User: An arginine on one strand of this target, a LuxR family transcriptional regulator from Bacillota, meets both chains of an antibody Fv. These are the sequences.

Target: MVQKADRAKLVQQYKEIPIEAGVYQIRNTVNGKIFLNSTFNLKSINGRVITLKLGTDNNRELQKDWNELGEQAFVFEVLEVLKKSDNPFVVPKDELKKMLDSWFDKLQPYGERGYHTLK

Starting Fv: VH: QVQLVQSGAEVKKPGASVKLSCKASGYTFTTYGMNWVRQAPGQGLEWIGRIVLLIGTTSYAQKFQGRATLTADESTSTAYMELSSLRSEDTAVYFCARMLVLGGDTTMSYWGQGTLVTVSS VL: DIQMTQSPSSLSASVGDRVTITCRASQSIYNYLNWYQQKPGKAPKLLIYAASSLQSGVPSRFSGSGSGTDFTLTISSLQPEDFATYYCQQTLTPSGTFGQGTKVEIK

The predicted pose of the binder on its target:
């Protein structure tokens, strides 16, 4: 049936979206503060949006600003996608950590710049 | 390697709508945002909006809110911009531009070739 | 929306001159400011991001400075290929407002 085939095609198209690891930021468009994070699946950014909506995010300062300013004040932006490697000695976990650390060095998302605390 | 190829020129009458396309290649289409920017003849650049499929968000300049509609088809890696209730002031070259975040700052580093839309009676 | 005002609207300069273009935001945009170059019939090209960071492949004679509301693009020694129109853009908010542009012409 045409309707059944159309639904199957739509489900297949969604499933074909590639899973990519990478680094992203959450940026407050009112004060310019940023939150950096990495993930093995960039689709999981939507899960982070859900935790902020529910008020259950682990970053207290980010959650406070989210509650005060609302969802529309924030943007989620991919900074870098982790390139896949054919080299079996490349460990994706280590490469993603290096990528995130490099972005922390570049952006310094502390104090007025962001939601992270210097250690 | 990143390439953005836009649809051909359009001629429209006032009151009509136009839907432009921008086919992307060389990157994971759903992961990066797609911006639309226009430029009227002899004028400056004007941002229209942005779509980010991964997050499911669209953002529009206030001037275009309610008239512009950004969509995309992930299966064909094609972004679309529709502009309704066209006026002569909408005559412009319309660009798509892929978002790239550099230094925490949103940039448009990869641009399509532009599509001329002419609105005349 | 955040208003971006460039000055001057146009200027004439000779090869070798130092050229300065300014951009003012109607409110603080911190360092969320880009500079683009556009030649006739072409799409814009990113020069500077985050107010002062030079994009890859852009000659070092281009530099950006400023933060908050006042920003400057400088070309230290103008070259024949630098005759173009230059735009600033605020990127603090999604609306991504452009300045009206500055046309740099050969004297």
């Amino acid at each position: 049936m045409v309707q059944k085939a159309d639904r199957a095609k739509l489900v297949q198209q969604y499933k074909e979206i590639p899973i990519e690891a990478g680094v992203y930021q959450i940026r407050n468009t009112v004060n310019g503060k940023i939150f950096l994070n990495s993930t093995f699946n960039l689709k999981s950014i939507n899960g982070r949006v859900i935790t902020l909506k529910l008020g259950t995010d682990n970053n207290r300062e980010l959650q406070k600003d989210w509650n005060e300013l609302g969802e529309q004040a924030f943007v989620f932006e991919v900074l870098e996608v982790l390139k896949k490697s054919d080299n079996p000695f490349v460990v994706p976990k280590d490469e993603l950590k290096k990528m995130l650390d490099s972005w922390f060095d570049k952006l310094q998302p502390y104090g007025e710049r962001g939601y992270h605390t210097l250690k | 390697q990143v390439q953005l190829v836009q649809s051909g020129a359009e001629v429209k009458k006032p009151g009509a709508s136009v839907k432009l396309s921008c086919k992307a290649s060389g990157y994971t289409f759903t992961t990066y945002g797609m911006n639309w920017v226009r430029q009227a003849p002899g004028q400056g650049l004007e941002w229209i909006g942005r779509i980010v499929l991964l997050i499911g968000t669209t953002s529009y300049a206030q001037k275009f809110q309610g008239r512009a509609t950004l969509t995309a088809d992930e299966s064909t890696s094609t972004a679309y911009m529709e502009l309704s209730s066209l006026r002569s002031e909408d005559t412009a070259v319309y660009f798509c531009a892929r978002m790239l975040v550099l230094g925490g700052d949103t940039t448009m580093s990869y641009w399509g070739q532009g599509t001329l839309v002419t609105v005349s009676s | 929306d955040i208003q971006m005002t460039q000055s001057p609207s146009s200027l004439s300069a000779s090869v070798g001159d130092r050229v300065t273009i300014t951009c003012r935001a109607s409110q603080s945009i911190y360092n969320y400011l880009n500079w683009y170059q556009q030649k006739p019939g072409k799409a814009p090209k990113l020069l500077i991001y985050a107010a002062s960071s030079l994009q890859s492949g852009v000659p070092s004679r281009f530099s950006g400075s400023g933060s908050g509301t006042d920003f400057t693009l400088t070309i230290s020694s103008l070259q024949p290929e630098d005759f173009a129109t230059y735009y600033c853009q605020q990127t603090l908010t999604p609306s991504g407002t452009f300045g009206q542009g500055t046309k740099v012409e050969i004297k």

How does the antibody sit there?

Expert: All structures and binding outcomes here are computed by a model, and none is measured. Numbering runs sequentially along each chain.

The arginine is target Arg27. It hydrogen-bonds to the backbone of light-chain Thr91 and Leu92 and to heavy-chain Thr106, while light-chain Tyr32 rests against it. Nearby, heavy-chain Arg50 forms a salt bridge with target Glu77, and CDR-H2 reaches the helix carrying target Leu42.

User: What happens with light-chain tyrosine 30 to phenylalanine and threonine 93 to valine?

Expert: Tyr30, in CDR-L1, lies against target Asn31, and Thr93, in CDR-L3, grazes target Thr29. The pair is predicted to boost binding and becomes the running best. Phe30 spreads across target Val30, Asn31 and Gly32, and Val93 settles against Thr29. Shedding hydroxyls may let both fit this loop more closely, though their effects are not separated here.

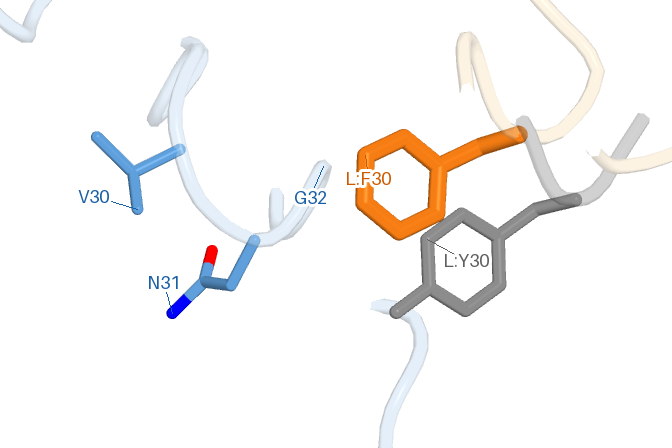
Light-chain tyrosine 30 to phenylalanine beside target Val30, Asn31 and Gly32, with the old side chain gray, the new one orange and the target blue. Only one of the repeated predictions is pictured each time, with dashes for its possible hydrogen bonds; some don't hold up in repeat predictions, and the text doesn't count them.

User: And heavy-chain leucine 54 to tyrosine?

Expert: This CDR-H2 leucine touches target Ile17, Leu42 and Lys43, and its backbone hydrogen-bonds to Asn46. Predicted affinity holds about steady, so the running best stands. The pose shifts: tyrosine keeps the Asn46 bond, contacts target Ile45, Phe76, Glu77 and Val78, and hydrogen-bonds to the Phe76 and Val78 backbone. These gains probably just offset the lost packing.

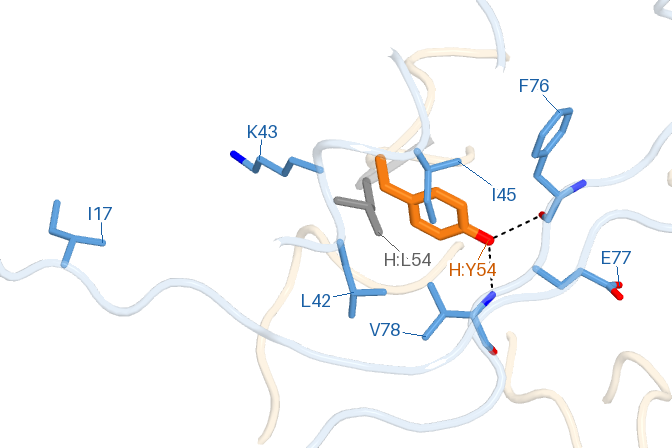
Heavy-chain leucine 54 to tyrosine among target Ile17, Leu42, Lys43, Ile45, Phe76, Glu77 and Val78.

User: What about heavy-chain leucine 102 to asparagine?

Expert: Leu102, in CDR-H3, leans on target Leu107 in a helix. The replacement is predicted to diminish binding and is dropped. Asparagine only brushes target Trp103 and Leu107, and its polar amide likely suits that greasy surface poorly.

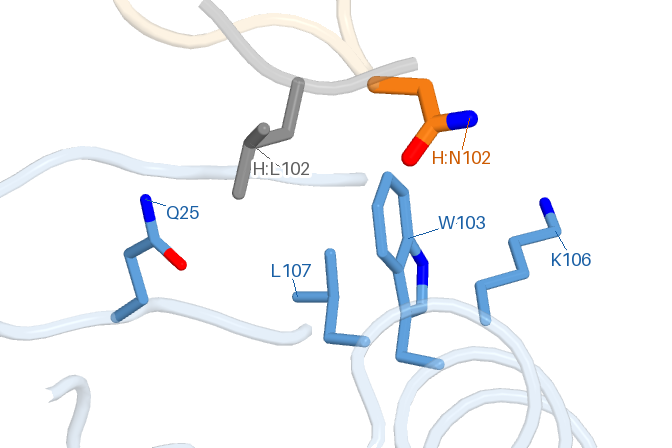
Heavy-chain leucine 102 to asparagine near target Gln25, Trp103, Lys106 and Leu107.

User: How do heavy-chain leucine 54 to glycine and glycine 103 to isoleucine fare?

Expert: Leu54 nestles among target Ile17, Leu42 and Lys43, while Gly103 skims target Trp103 and Lys106. Predicted affinity decreases sharply, and the variant is discarded. No reliable pose emerges. Lost packing at 54 or a crowded CDR-H3 could each be responsible.

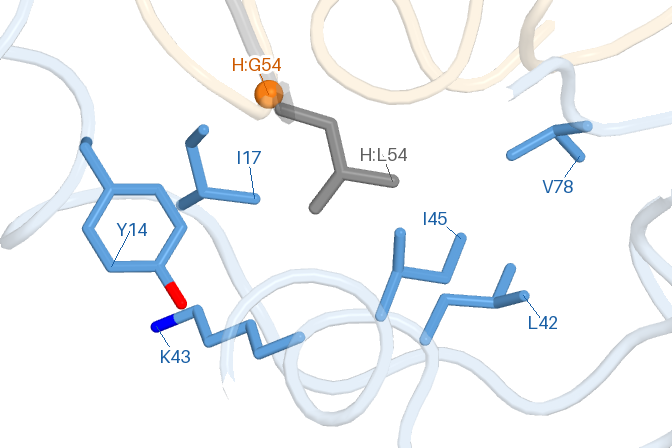
Heavy-chain leucine 54 to glycine, overlaid on the earlier pose, with target Tyr14, Ile17, Leu42, Lys43, Ile45 and Val78.

User: And heavy-chain threonine 106 to proline?

Expert: In the running best, this CDR-H3 threonine no longer holds a steady target contact. Predicted affinity increases, and proline is carried forward. It rests on target Glu77, while heavy-chain Gly104 gains a backbone hydrogen bond to target Gln25 and Val101 regains target Leu79. Proline may stiffen the loop in a useful shape, outweighing the contacts that heavy-chain Leu102 and light-chain Tyr32 give up.

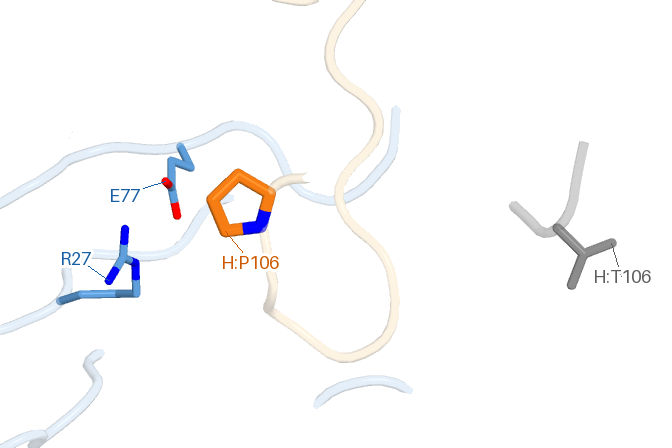
Heavy-chain threonine 106 to proline near target Arg27 and Glu77, with the old binder overlaid on the new pose.

User: What of heavy-chain glycine 103 to alanine with light-chain phenylalanine 30 to methionine?

Expert: Gly103 sits at the edge of target Trp103 and Leu107, and Phe30 covers target Val30, Asn31 and Gly32. Together the replacements are predicted to diminish binding, so neither stays. Alanine adds no real contact, and methionine loses Val30. A flat ring may cover that loop better, or CDR-H3 may need glycine's flexibility.

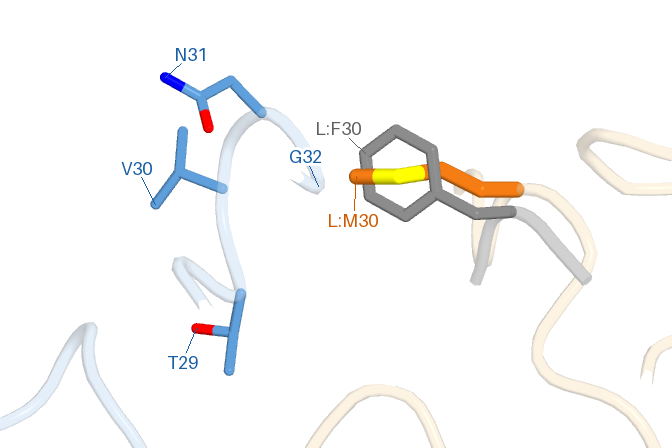
Light-chain phenylalanine 30 to methionine beside target Thr29, Val30, Asn31 and Gly32.

User: What does heavy-chain valine 101 to alanine do?

Expert: Val101, in CDR-H3, presses against target Leu79 on a strand. Predicted affinity decreases steeply, leaving the running best in place. Alanine hardly reaches target Val78 and Leu79. CDR-H2 loosens too, with heavy-chain Leu54 losing target Lys43 and Asn46, and Ile55 losing Phe76. The branched valine seems to brace the wider interface.

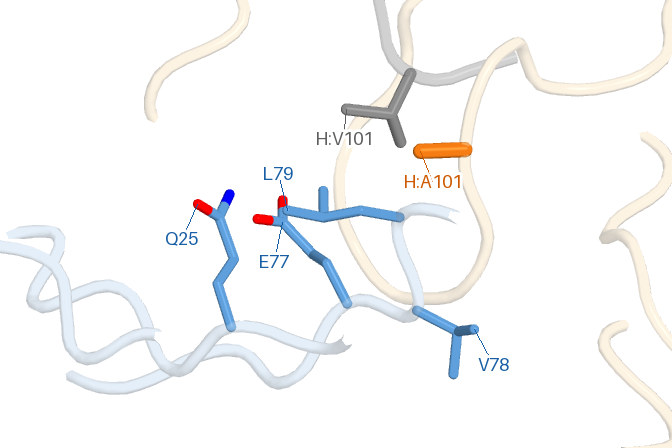
Heavy-chain valine 101 to alanine near target Gln25, Glu77, Val78 and Leu79.

User: And heavy-chain aspartate 105 to glycine with methionine 108 to phenylalanine?

Expert: Neither CDR-H3 residue touches the target consistently. This variant is predicted to boost binding and takes over as the running best. Gly105 grazes target Gln25, and Phe108 makes no steady contact. Heavy-chain Val101 picks up target Glu77 as Pro106 leaves it, and light-chain Tyr32 recovers its packing and hydrogen bond at target Gly32. The benefit looks indirect, perhaps through loop shape.

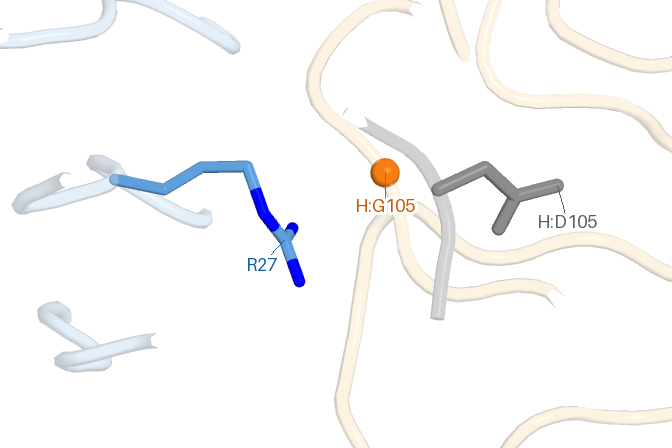
Heavy-chain aspartate 105 to glycine near target Arg27.

User: How about heavy-chain valine 52 to serine and methionine 99 to glutamate?

Expert: Val52, in CDR-H2, has no steady target contact, and Met99, in CDR-H3, just reaches target Glu77. Predicted affinity hardly moves, and the pair is not kept. Ser52 stays clear, while Glu99 brings a like charge close to Glu77. New hydrogen bonds from heavy-chain Thr28 and Thr31 to target Glu20 may offset that repulsion.

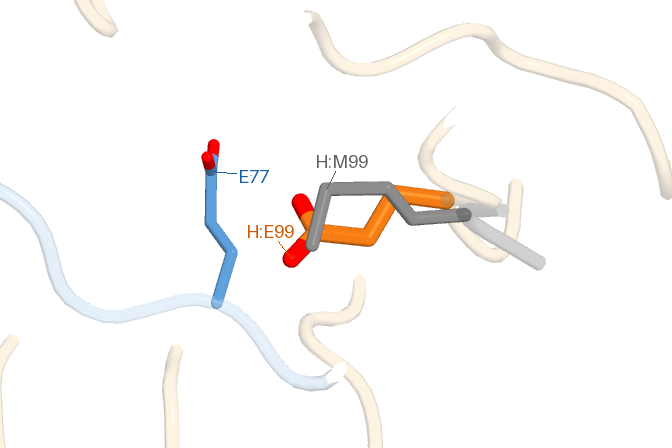
Heavy-chain methionine 99 to glutamate near target Glu77.

User: And heavy-chain leucine 100 to valine with glycine 104 to aspartate?

Expert: Within CDR-H3, Leu100 brushes target Leu79, and the Gly104 backbone hydrogen-bonds to target Gln25 and Arg27. The variant is predicted to diminish binding greatly and is set aside. Val100 loses touch, and Asp104 only skims target Gln25, Arg27 and Leu107, without those bonds. A side chain at 104 may keep the backbone from approaching, although Val100 could share the blame.

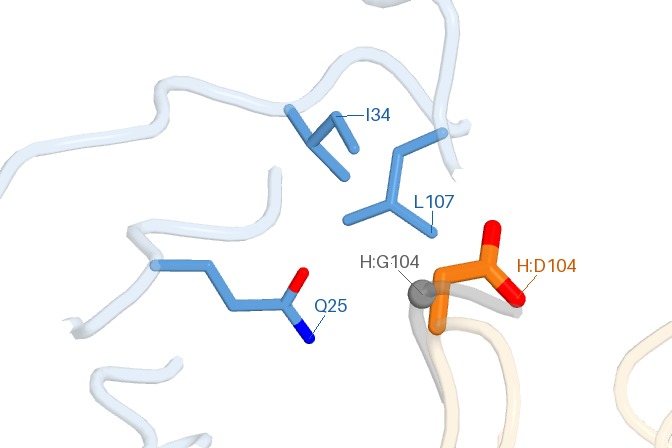
Heavy-chain glycine 104 to aspartate near target Gln25, Ile34 and Leu107.

User: What follows from light-chain threonine 91 to tryptophan?

Expert: Thr91, in CDR-L3, hydrogen-bonds through its backbone to target Arg27. A large decrease in affinity is predicted, so threonine stays. Tryptophan keeps that bond, and the contacts do not explain the loss. Its bulk might strain the antibody's own loops.

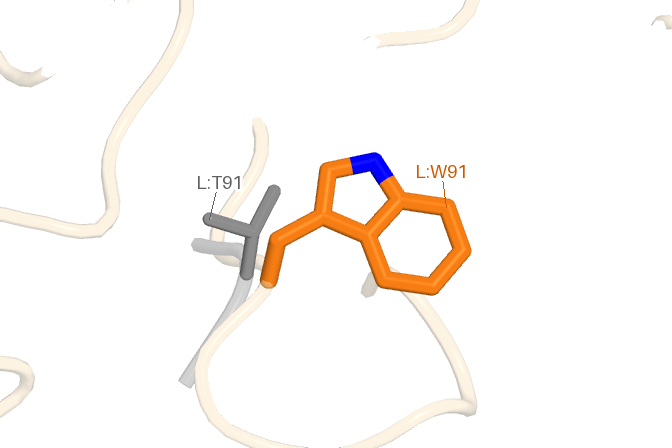
Light-chain threonine 91 to tryptophan, with no target residue close enough to draw.

User: What about light-chain valine 93 to threonine?

Expert: Val93 now only grazes target Arg27 and Thr29. Predicted binding is essentially unchanged, and valine remains. Threonine also brushes Thr29, so this position seems to accept either. That hints that light-chain Phe30 matters more in the earlier pair, though the background differs.

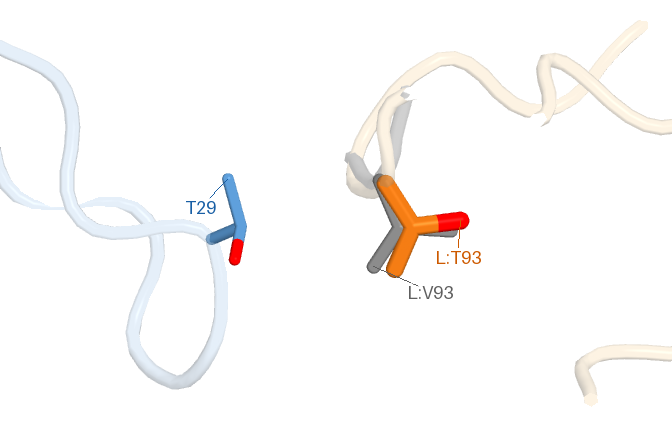
Light-chain valine 93 to threonine beside target Thr29.

User: And heavy-chain valine 52 to serine alone?

Expert: Val52 makes no lasting target contact. Affinity is predicted to stay level, so the running best is unchanged. Serine makes none either, which probably explains the tolerance.

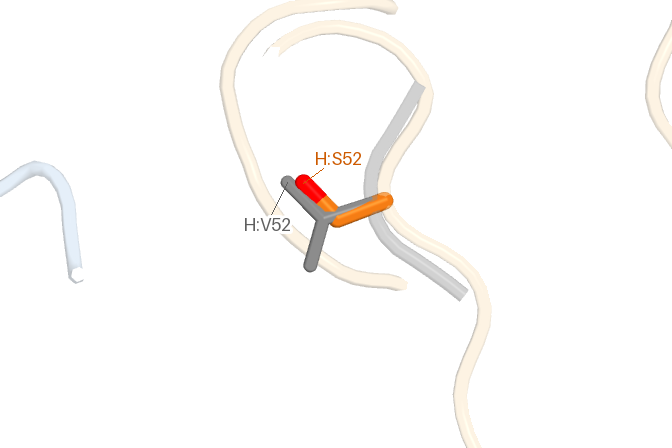
Heavy-chain valine 52 to serine, with no target residue close enough to draw.

User: What if heavy-chain methionine 34 to isoleucine accompanies valine 52 to serine?

Expert: Met34, in CDR-H1, lacks a steady target contact, like Val52. The prediction shows no appreciable change in binding, and neither replacement is kept. Both new residues stay off the target. Heavy-chain Thr28 and Thr31 gain hydrogen bonds to target Glu20 while heavy-chain Tyr32 loses one to Val81, apparently an even trade.

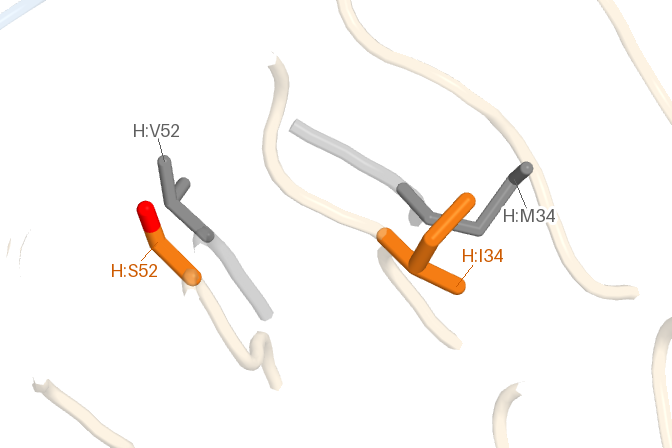
Heavy-chain methionine 34 to isoleucine and valine 52 to serine, with no target residue close enough to draw.

User: And heavy-chain glycine 105 to aspartate?

Expert: Gly105 lightly touches target Gln25. Predicted affinity decreases, so glycine stays. Aspartate finds no steady partner, and light-chain Tyr32 again loses target Gly32. Because Phe108 is still present, this isolates a benefit of glycine over aspartate, plausibly from a freer backbone or the absent charge.

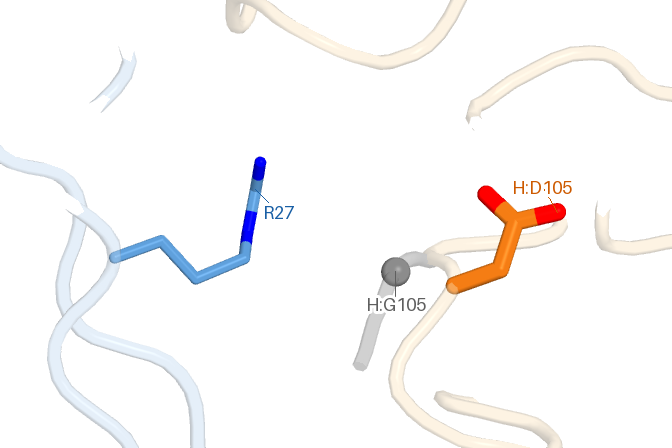
Heavy-chain glycine 105 to aspartate near target Arg27.

User: Which design comes out best overall?

Expert: The one combining light-chain Phe30 and Val93 with heavy-chain Gly105, Pro106 and Phe108. Its predicted affinity is far above the start, and its modelled interface is confident.

Final Fv: VH: QVQLVQSGAEVKKPGASVKLSCKASGYTFTTYGMNWVRQAPGQGLEWIGRIVLLIGTTSYAQKFQGRATLTADESTSTAYMELSSLRSEDTAVYFCARMLVLGGGPTFSYWGQGTLVTVSS VL: DIQMTQSPSSLSASVGDRVTITCRASQSIFNYLNWYQQKPGKAPKLLIYAASSLQSGVPSRFSGSGSGTDFTLTISSLQPEDFATYYCQQTLVPSGTFGQGTKVEIK

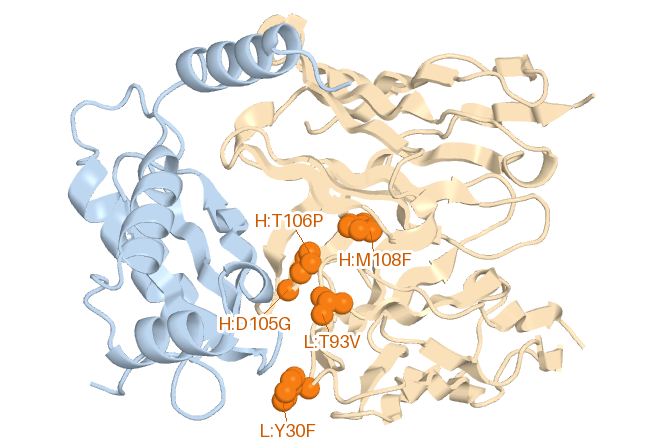
The final complex, with the target pale blue, the binder pale orange and side chains that differ from the start as orange spheres.

User: So what does this target want from a binder?

Expert: The predictions favor backbone hydrogen bonds to target Arg27, from light-chain Thr91 and Leu92 and from heavy-chain Gly104, which also reaches target Gln25. Hydrophobic side chains flank them in the heavy chain: valine at 101 against target Leu79, leucine at 102 near Leu107, and leucine at 54 by Leu42, where tyrosine does about as well. Aromatic rings at light-chain 30 and 32 cover the target loop around Gly32, and glycine then proline at heavy-chain 105 and 106 appear to shape CDR-H3.

Heavy-chain 34 and 52 and light-chain 93 tolerate the replacements tried. The predictions disfavor alanine at heavy-chain 101, asparagine at 102, aspartate at 105 and tryptophan at light-chain 91. Stripping the side chain from heavy-chain 54 or adding one at 103 or 104 also looks risky, though that evidence comes only from paired replacements.